# Reshaping a nanobody's interface with NfuA

The surface covered by this nanobody lay mostly along helices of NfuA, an Fe/S biogenesis protein from Tautonia. It mixed nonpolar side chains with polar and charged ones, and the nanobody met it chiefly through its CDR2 and CDR3 loops.

Target sequence: MSQPDPCTSSGPGPDLRARIEEVLDQSVRPELRADGGDVELVGIDDDCIVQIRLSGACQGCSSAAIALTFQIEATVKDRIPEVRFLEPVP

Starting nanobody: QVQLVETGGGSVQAGDSLTLSCAASERIDSFNLMGWYRQVPGKEREPVAALSRDTGRTNYADSVEGRFTISRDNAKNTMYLRMSSLKPEDTAVYYCAAARDPSITRLYDYWGQGTQVTVSS

The predicted pose of the binder on its target:
């Protein structure tokens, strides 16, 4: 039996959004903003899938979201293992 | 120095399928991030697909979701892009890309030379 998802039975805890915002502010946004980009935390669904929106001056930021989301996800999950994965939204 | 070489490009008709290959000069399981990009002349390269080594998860551009599949075969040291239901809008030079230790600000270190895909109506 594979490892169960942390959120499958009860959804995200009440402080999860604030914890994710803190990780983004400390470990993600400085790097993105240095490159002319940014990230918005759009929402967290009942399965602890986190919706983000990438923005900035880079051409094709929706296109960059394909791979960049994986790197942001790795950073967030390192600090907050109950996050299942990140999903980019338009 | 890492080299990536794309093959499998060509001319096909709308609705056809085509599979691109990306052979690497080093073991592909050493790359934490791999992907495909494409470029129409006069436009910026755009990402098409990405594959995370550690999770095995894939992401796709909206325009190709449901039609394209990225995969890898470690034994053959090759990454693939299987393209189905091709449209004239998919006409581009396709590039594979890879990184050992990608970061938020630097996703890919290595790029192939590109292979042309042309889709006629």
């Amino acid at each position: 039996m594979s490892q169960p998802d942390p959120c499958t039975s009860s959804g995200p805890g009440p402080d999860l959004r604030a914890r994710i915002e803190e990780v983004l502010d400390q470990s993600v946004r400085p790097e993105l903003r240095a490159d002319g980009g940014d990230v918005e935390l759009v929402g967290i669904d009942d399965d602890c899938i986190v919706q983000i929106r990438l923005s900035g001056a880079c051409q094709g930021c929706s296109s960059a979201a394909i791979a960049l989301t994986f790197q942001i996800e790795a950073t967030v999950k390192d600090r907050i293992p109950e996050v299942r994965f990140l999903e980019p939204v338009p | 120095q890492v080299q990536l070489v794309e093959t499998g490009g060509g001319s096909v008709q709308a609705g056809d399928s085509l599979t691109l290959s990306c052979a690497a000069s080093e073991r592909i399981d050493s790359f934490n991030l791999m992907g495909w990009y494409r470029q129409v002349p006069g436009k910026e390269r755009e990402p098409v697909a990405a594959l995370s080594r550690d999770t095995g998860r894939t992401n796709y551009a909206d325009s190709v979701e449901g039609r394209f599949t990225i995969s890898r075969d470690n034994a053959k040291n090759t990454m693939y892009l299987r393209m189905s239901s091709l449209k004239p809008e998919d006409t581009a030079v396709y590039y594979c890309a890879a990184a050992r230790d990608p970061s938020i600000t630097r996703l890919y270190d290595y790029w192939g030379q590109g292979t042309q895909v042309t889709v006629s109506s």

All structures and binding outcomes here were computed, and none was tested by experiment. Residues are numbered sequentially along each chain, without an antibody numbering scheme. Each step was built on the best design so far and compared with it.

## Step 1: Leu107Ser

Leu107Ser, in CDR3, was classed as strongly affinity-reducing in the prediction. The leucine had rested against the target's Ala67, Leu68 and Gln71, whereas the variant could not be placed reliably. A small, polar serine probably left this largely nonpolar patch uncovered.

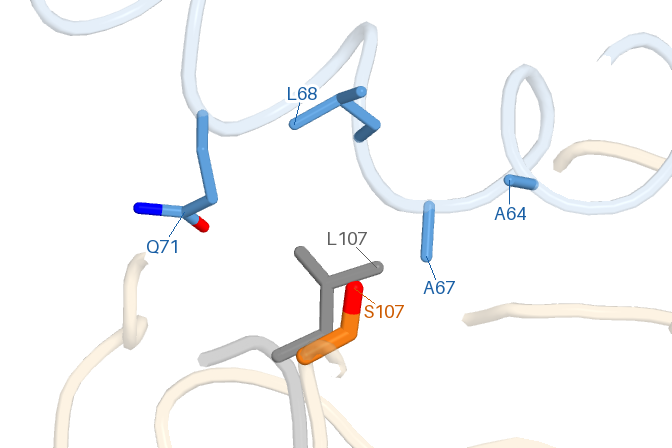
Leu107Ser overlaid on the earlier pose, with the old side chain gray, the new one orange and the target's Ala67, Leu68 and Gln71 blue. In every panel, a dashed line is a polar contact in that particular model; a bond that most other predictions lack is treated as absent in the text.

## Step 2: Thr58Phe

Thr58Phe, in CDR2, was predicted to be unfavorable for binding. Threonine had only grazed the target's Phe70, and with phenylalanine the binding position became uncertain. So slight an original contact did not explain the loss.

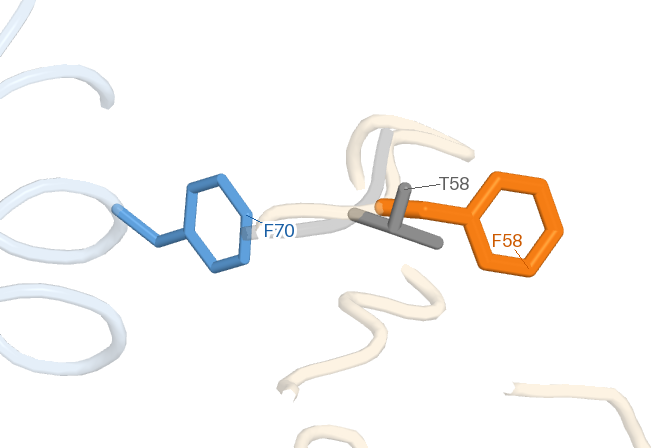
Thr58Phe beside the target's Phe70.

## Step 3: Asp101Phe

With Asp101Phe in CDR3, the modelled interaction was favored, and the variant became the best design so far. Aspartate had made no steady contact, and phenylalanine merely brushed the target's Gln71.

The larger changes lay elsewhere. The binder's Leu33 gained contact with the target's Phe70 and Gln71, and its Pro102 reached the target's Ala74. Meanwhile, binder Ala50 left target Ala67, binder Arg57 lost its salt bridge to target Glu73, and Pro102 lost its backbone hydrogen bond to Gln71. The benefit may therefore have been indirect, through a change in how the loops sat.

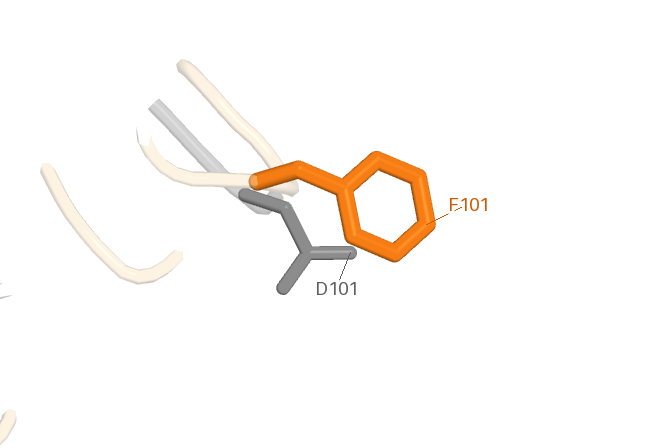
Asp101Phe with the old binder overlaid on the new pose and no target residue near enough to draw.

## Step 4: Phe101His and Leu107Arg

Together, Phe101His and Leu107Arg were expected to lower affinity sharply, and no dependable pose emerged. Phe101 had skimmed the target's Gln71, while Leu107 had covered Ala67, Leu68 and Gln71 and hydrogen-bonded to Gln71 through its backbone. A charge on that patch was plausibly costly, though histidine may have contributed.

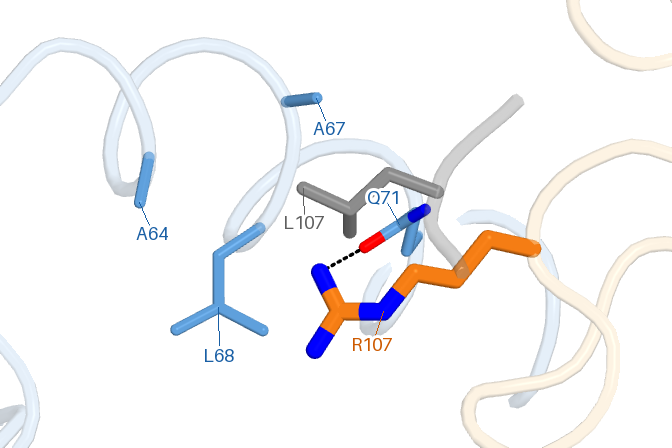
Leu107Arg with the target's Ala64, Ala67, Leu68 and Gln71.

## Step 5: Thr58Asn

The Thr58Asn variant lost much predicted strength against the best design so far. Threonine's faint contact with the target's Phe70 gave way to an unresolved pose. A small polar side chain thus fared poorly here, as an aromatic one had, for reasons the contacts did not reveal.

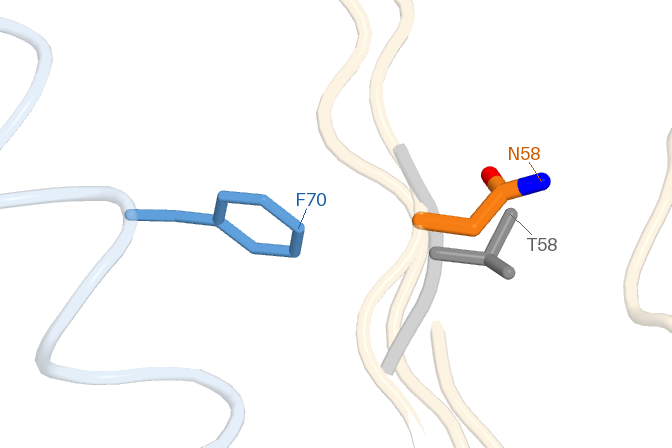
Thr58Asn next to the target's Phe70.

## Step 6: Phe101Tyr and Ile104Arg

The prediction classed Phe101Tyr with Ile104Arg as severely affinity-reducing, and gave no trustworthy pose. Phe101 had been marginal to the target's Gln71, but Ile104 had nestled among its Val28, Glu31, Leu32, Leu68, Gln71 and Ile72. Forcing a long, charged arginine into that mostly hydrophobic site seemed the likelier cause, although it was not tested alone.

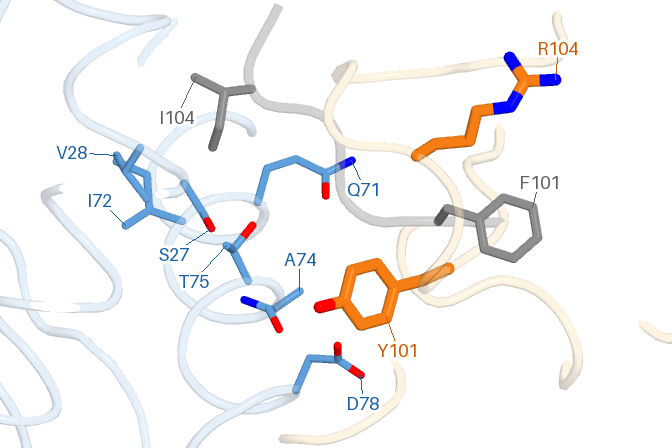
Ile104Arg and Phe101Tyr overlaid on the earlier pose, near the target's Val28, Gln71, Ile72 and Thr75.

## Step 7: Arg57Asn

Arg57Asn, in CDR2, was computed to be highly unfavorable for binding. Arginine had lain against the target's Phe70 and Phe85, and without it the nanobody found no clear position. Its long chain and flat, charged tip suit aromatic neighbors, and asparagine was probably too short to substitute.

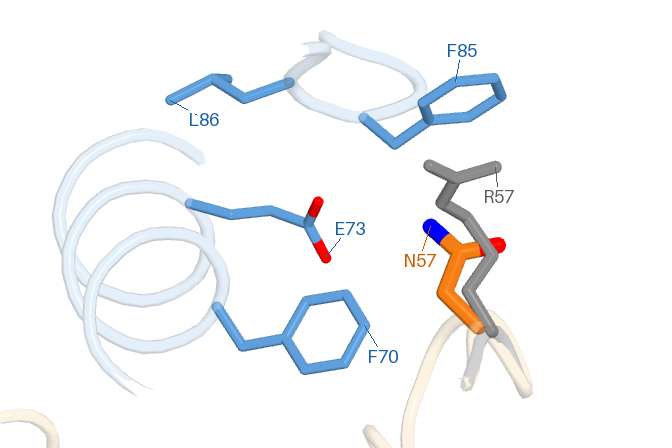
Arg57Asn overlaid on the earlier pose, with the target's Phe70, Glu73 and Phe85.

## Step 8: Ser52Tyr and Asn59Phe

With Ser52Tyr and Asn59Phe in CDR2, the modelled interaction was heavily disfavored, and the pose was doubtful. Both original residues had touched the target's Phe70, and Asn59 had also leaned on Ile66 and hydrogen-bonded to its backbone. Phenylalanine's side chain cannot make that bond, and either new ring may have crowded the site.

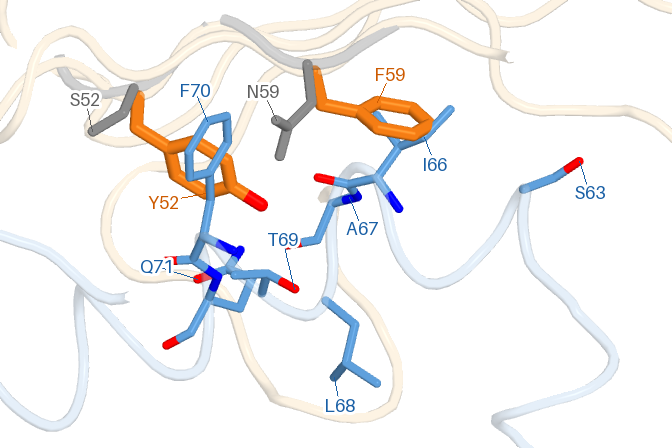
Ser52Tyr and Asn59Phe overlaid on the earlier pose, around the target's Ile66, Ala67 and Phe70.

## Step 9: Arg57Phe and Thr58Ile

Arg57Phe with Thr58Ile was expected to reduce affinity greatly. Arginine's contacts with the target's Phe70 and Phe85, and threonine's light touch on Phe70, had no reliable counterparts in the variant. Added hydrophobicity was apparently not enough, but both positions had already proved sensitive, so either replacement could have been responsible.

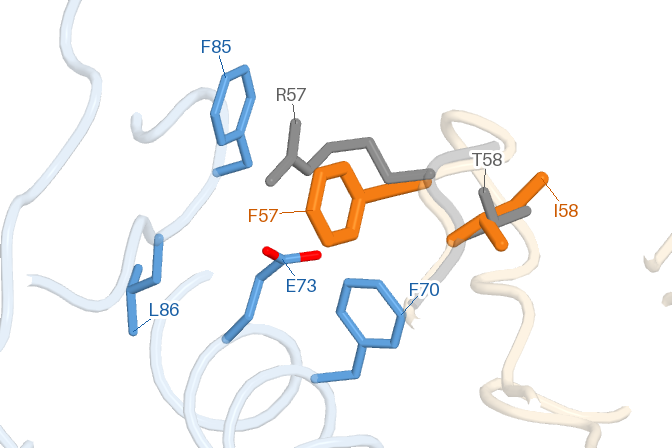
Arg57Phe and Thr58Ile overlaid on the earlier pose, near the target's Phe70, Glu73 and Phe85.

## Step 10: Thr58Asp and Ser103Asn

The variant with Thr58Asp and Ser103Asn gained predicted strength and became the best design so far. Aspartate grazed the target's Phe70 as threonine had, and asparagine, in CDR3, kept serine's backbone hydrogen bond to the target's Gln71.

Elsewhere, binder Thr55 gained a hydrogen bond to target Glu73, while binder Leu107 lost touch with target Ala67. The new bond may have helped, but neither replacement could be credited individually.

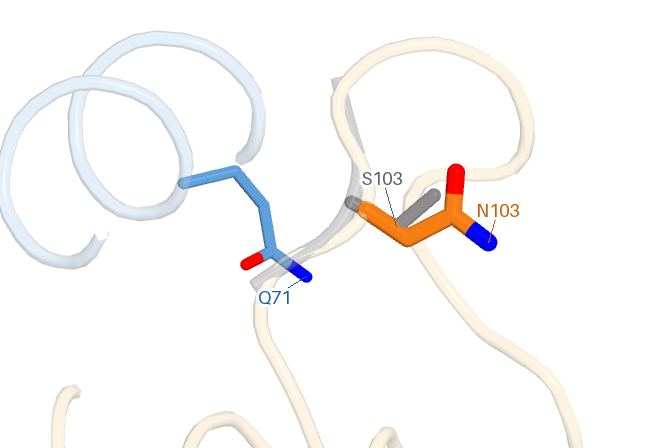
Ser103Asn beside the target's Gln71.

## Step 11: Arg57Tyr

Arg57Tyr fell firmly in the affinity-reducing class of predictions, with no credible pose. In the best design so far, arginine had contacted the target's Phe70 and Phe85, formed a salt bridge with Glu73 and hydrogen-bonded to the backbone of Leu86. Like asparagine and phenylalanine, tyrosine lacks arginine's combination of flexible reach and positive charge, which this site seemed to need.

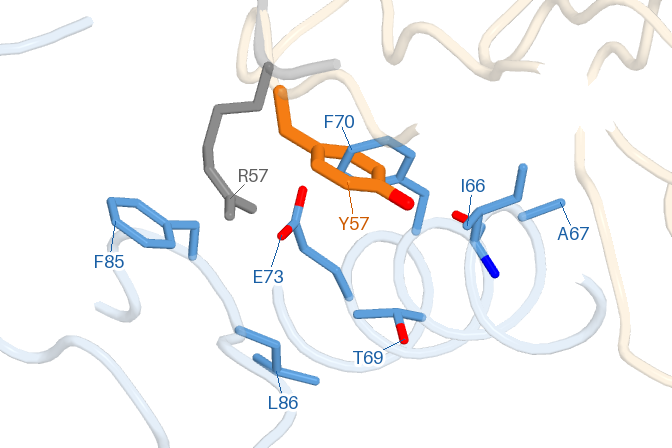
Arg57Tyr overlaid on the earlier pose, with the target's Phe70, Glu73, Phe85 and Leu86.

## Step 12: Asp58Glu and Pro102Glu

Asp58Glu with Pro102Glu was predicted to be unfavorable for binding. Position 58 kept its slight contact with the target's Phe70, but position 102 traded proline's fit against Ala74 for a glancing approach to the like-charged Glu31.

The binder's Asn32 and Leu33 lost their contacts with the target's Gln71, and its Thr55 lost the bond to Glu73. In exchange, binder Asn32 met target Ala74, binder Arg53 hydrogen-bonded to that residue's backbone, and binder Ser52 bonded to Glu73. Removing the rigid proline may have prompted this reshuffle, though its effect was not isolated.

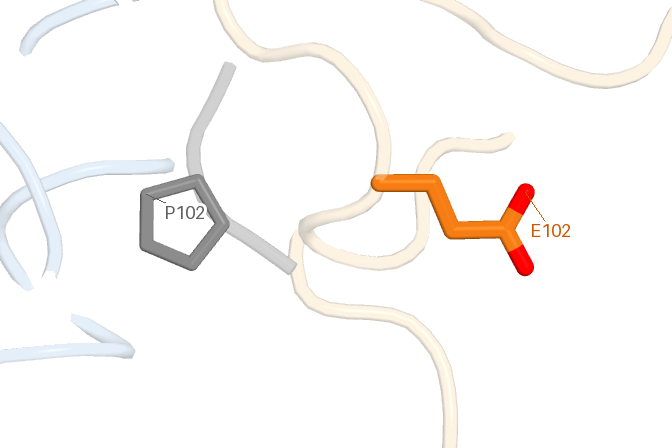
Pro102Glu with the old binder overlaid on the new pose and no target residue within drawing range.

## Step 13: Asn59Gln and Thr105Asn

With Asn59Gln and Thr105Asn, the computed interaction was disfavored. Glutamine still touched the target's Phe70 but lost both the contact with Ile66 and the bond to its backbone. Asn105, in CDR3, stayed against the target's Glu31 and added a hydrogen bond to it, while binder Leu107 regained target Ala67. Those gains apparently did not offset the loss at position 59, where one extra carbon may have misplaced the amide.

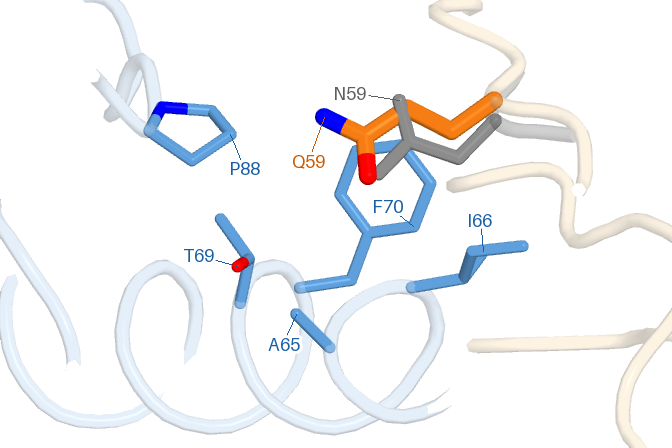
Asn59Gln with the target's Ile66, Thr69 and Phe70.

## Step 14: Leu51Lys and Ile104Pro

Leu51Lys with Ile104Pro was expected to weaken affinity greatly, and the variant could not be positioned with confidence. Leu51, in CDR2, had scarcely reached the target's Phe70, whereas Ile104 had fitted against Glu31, Leu32, Gln71 and Ile72. Proline probably filled that site poorly and constrained the loop, although the new lysine could also have done harm.

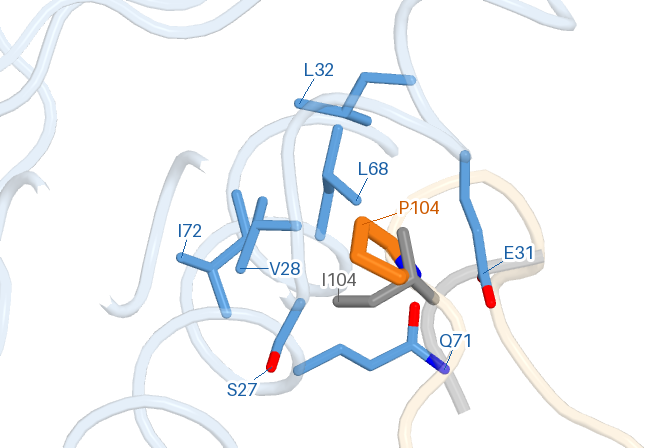
Ile104Pro among the target's Val28, Glu31, Leu32, Gln71 and Ile72.

## Step 15: Asn59Pro and Tyr108Met

The variant with Asn59Pro and Tyr108Met lost a great deal of predicted strength, and its placement was unclear. Asn59 had contacted the target's Ile66 and Phe70, and Tyr108, in CDR3, had lain against Ala67. Proline could not supply the hydrogen bond to the Ile66 backbone, which fitted the earlier results at position 59, though each came with a second replacement.

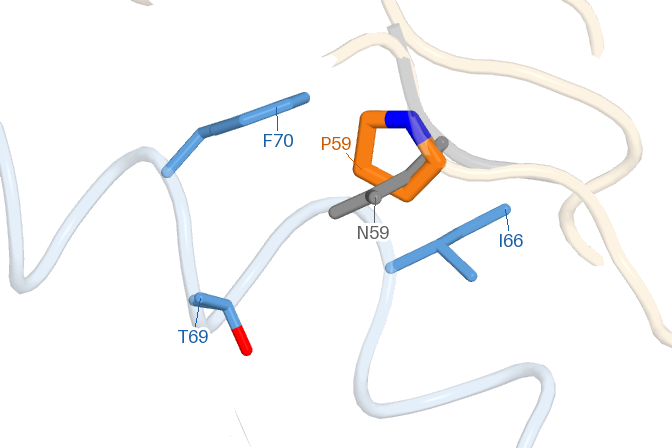
Asn59Pro overlaid on the earlier pose, near the target's Ile66, Thr69 and Phe70.

## Step 16: Asn32Lys and Leu107Tyr

Asn32Lys with Leu107Tyr was classed as affinity-enhancing in the prediction, and both were kept. In CDR1, lysine exchanged asparagine's hydrogen bond to the target's Gln71 for a salt bridge with Asp78. Tyrosine preserved leucine's contacts with the target's Leu68 and Gln71, including the backbone bond, and also reached Ala67.

The binder's Pro102 gained contact with Gln71, while its Leu33 and Tyr108 left Ala67. Unlike serine or arginine, tyrosine offered a broad, uncharged face to this patch, but either it or the salt bridge could have driven the gain.

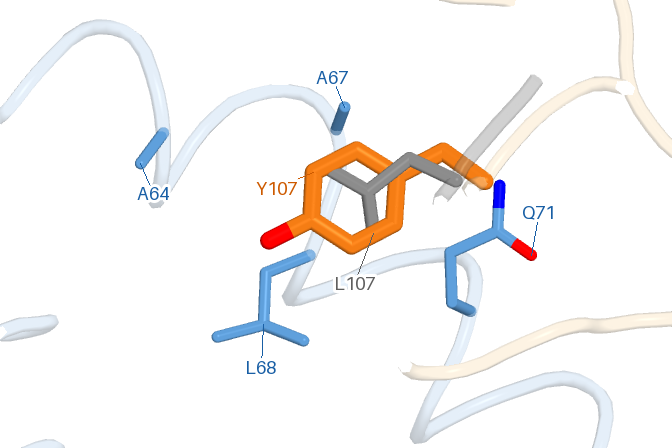
Leu107Tyr with the target's Ala64, Ala67, Leu68 and Gln71.

## The resulting design

The best design overall came from step 16 and carried Asn32Lys, Thr58Asp, Asp101Phe, Ser103Asn and Leu107Tyr. It was predicted to bind far better than the starting nanobody, with moderate confidence in the modelled interface.

Final nanobody: QVQLVETGGGSVQAGDSLTLSCAASERIDSFKLMGWYRQVPGKEREPVAALSRDTGRDNYADSVEGRFTISRDNAKNTMYLRMSSLKPEDTAVYYCAAARFPNITRYYDYWGQGTQVTVSS

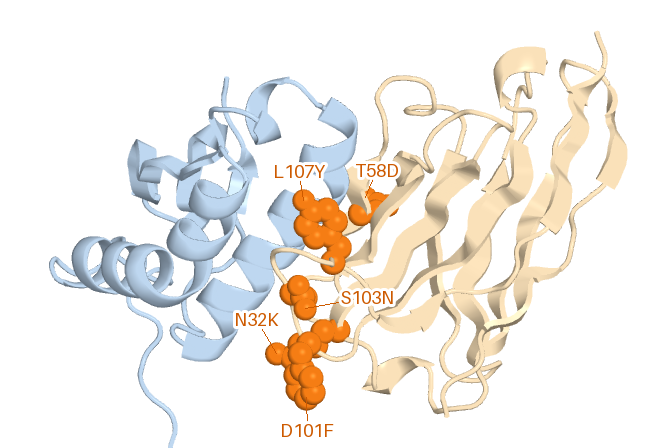
The whole final complex, with the target pale blue, the binder pale orange and side chains that differ from the start as orange spheres.

## What this target wants from a binder

The predictions favored an interface centered on the target's Phe70 and Gln71. In CDR2, that meant a long, positive Arg57 against the target's Phe70 and Phe85, and a short Asn59 amide bonding to the backbone of its Ile66. In CDR3, it meant a hydrophobic Ile104 among the target's Val28, Leu32 and Ile72, and a large, uncharged leucine or tyrosine at 107 beside its Leu68. The backbones of binder residues 103 and 107 held Gln71.

Around this core, the favored design had Phe101 and Pro102 in CDR3, Thr55 bonding to the target's Glu73, and Lys32 pairing with its Asp78. The binder's Asp54 remained near that same Asp78, a possible repulsion left untested.

The predictions argued against replacing binder Arg57 or shrinking position 107 to serine. Less directly, since these changes came in pairs, they argued against disturbing Asn59, charging positions 102, 104 or 107, and putting proline at 104. Position 58 called for caution despite its slight contact, as aspartate was the only replacement there to appear in an improved design.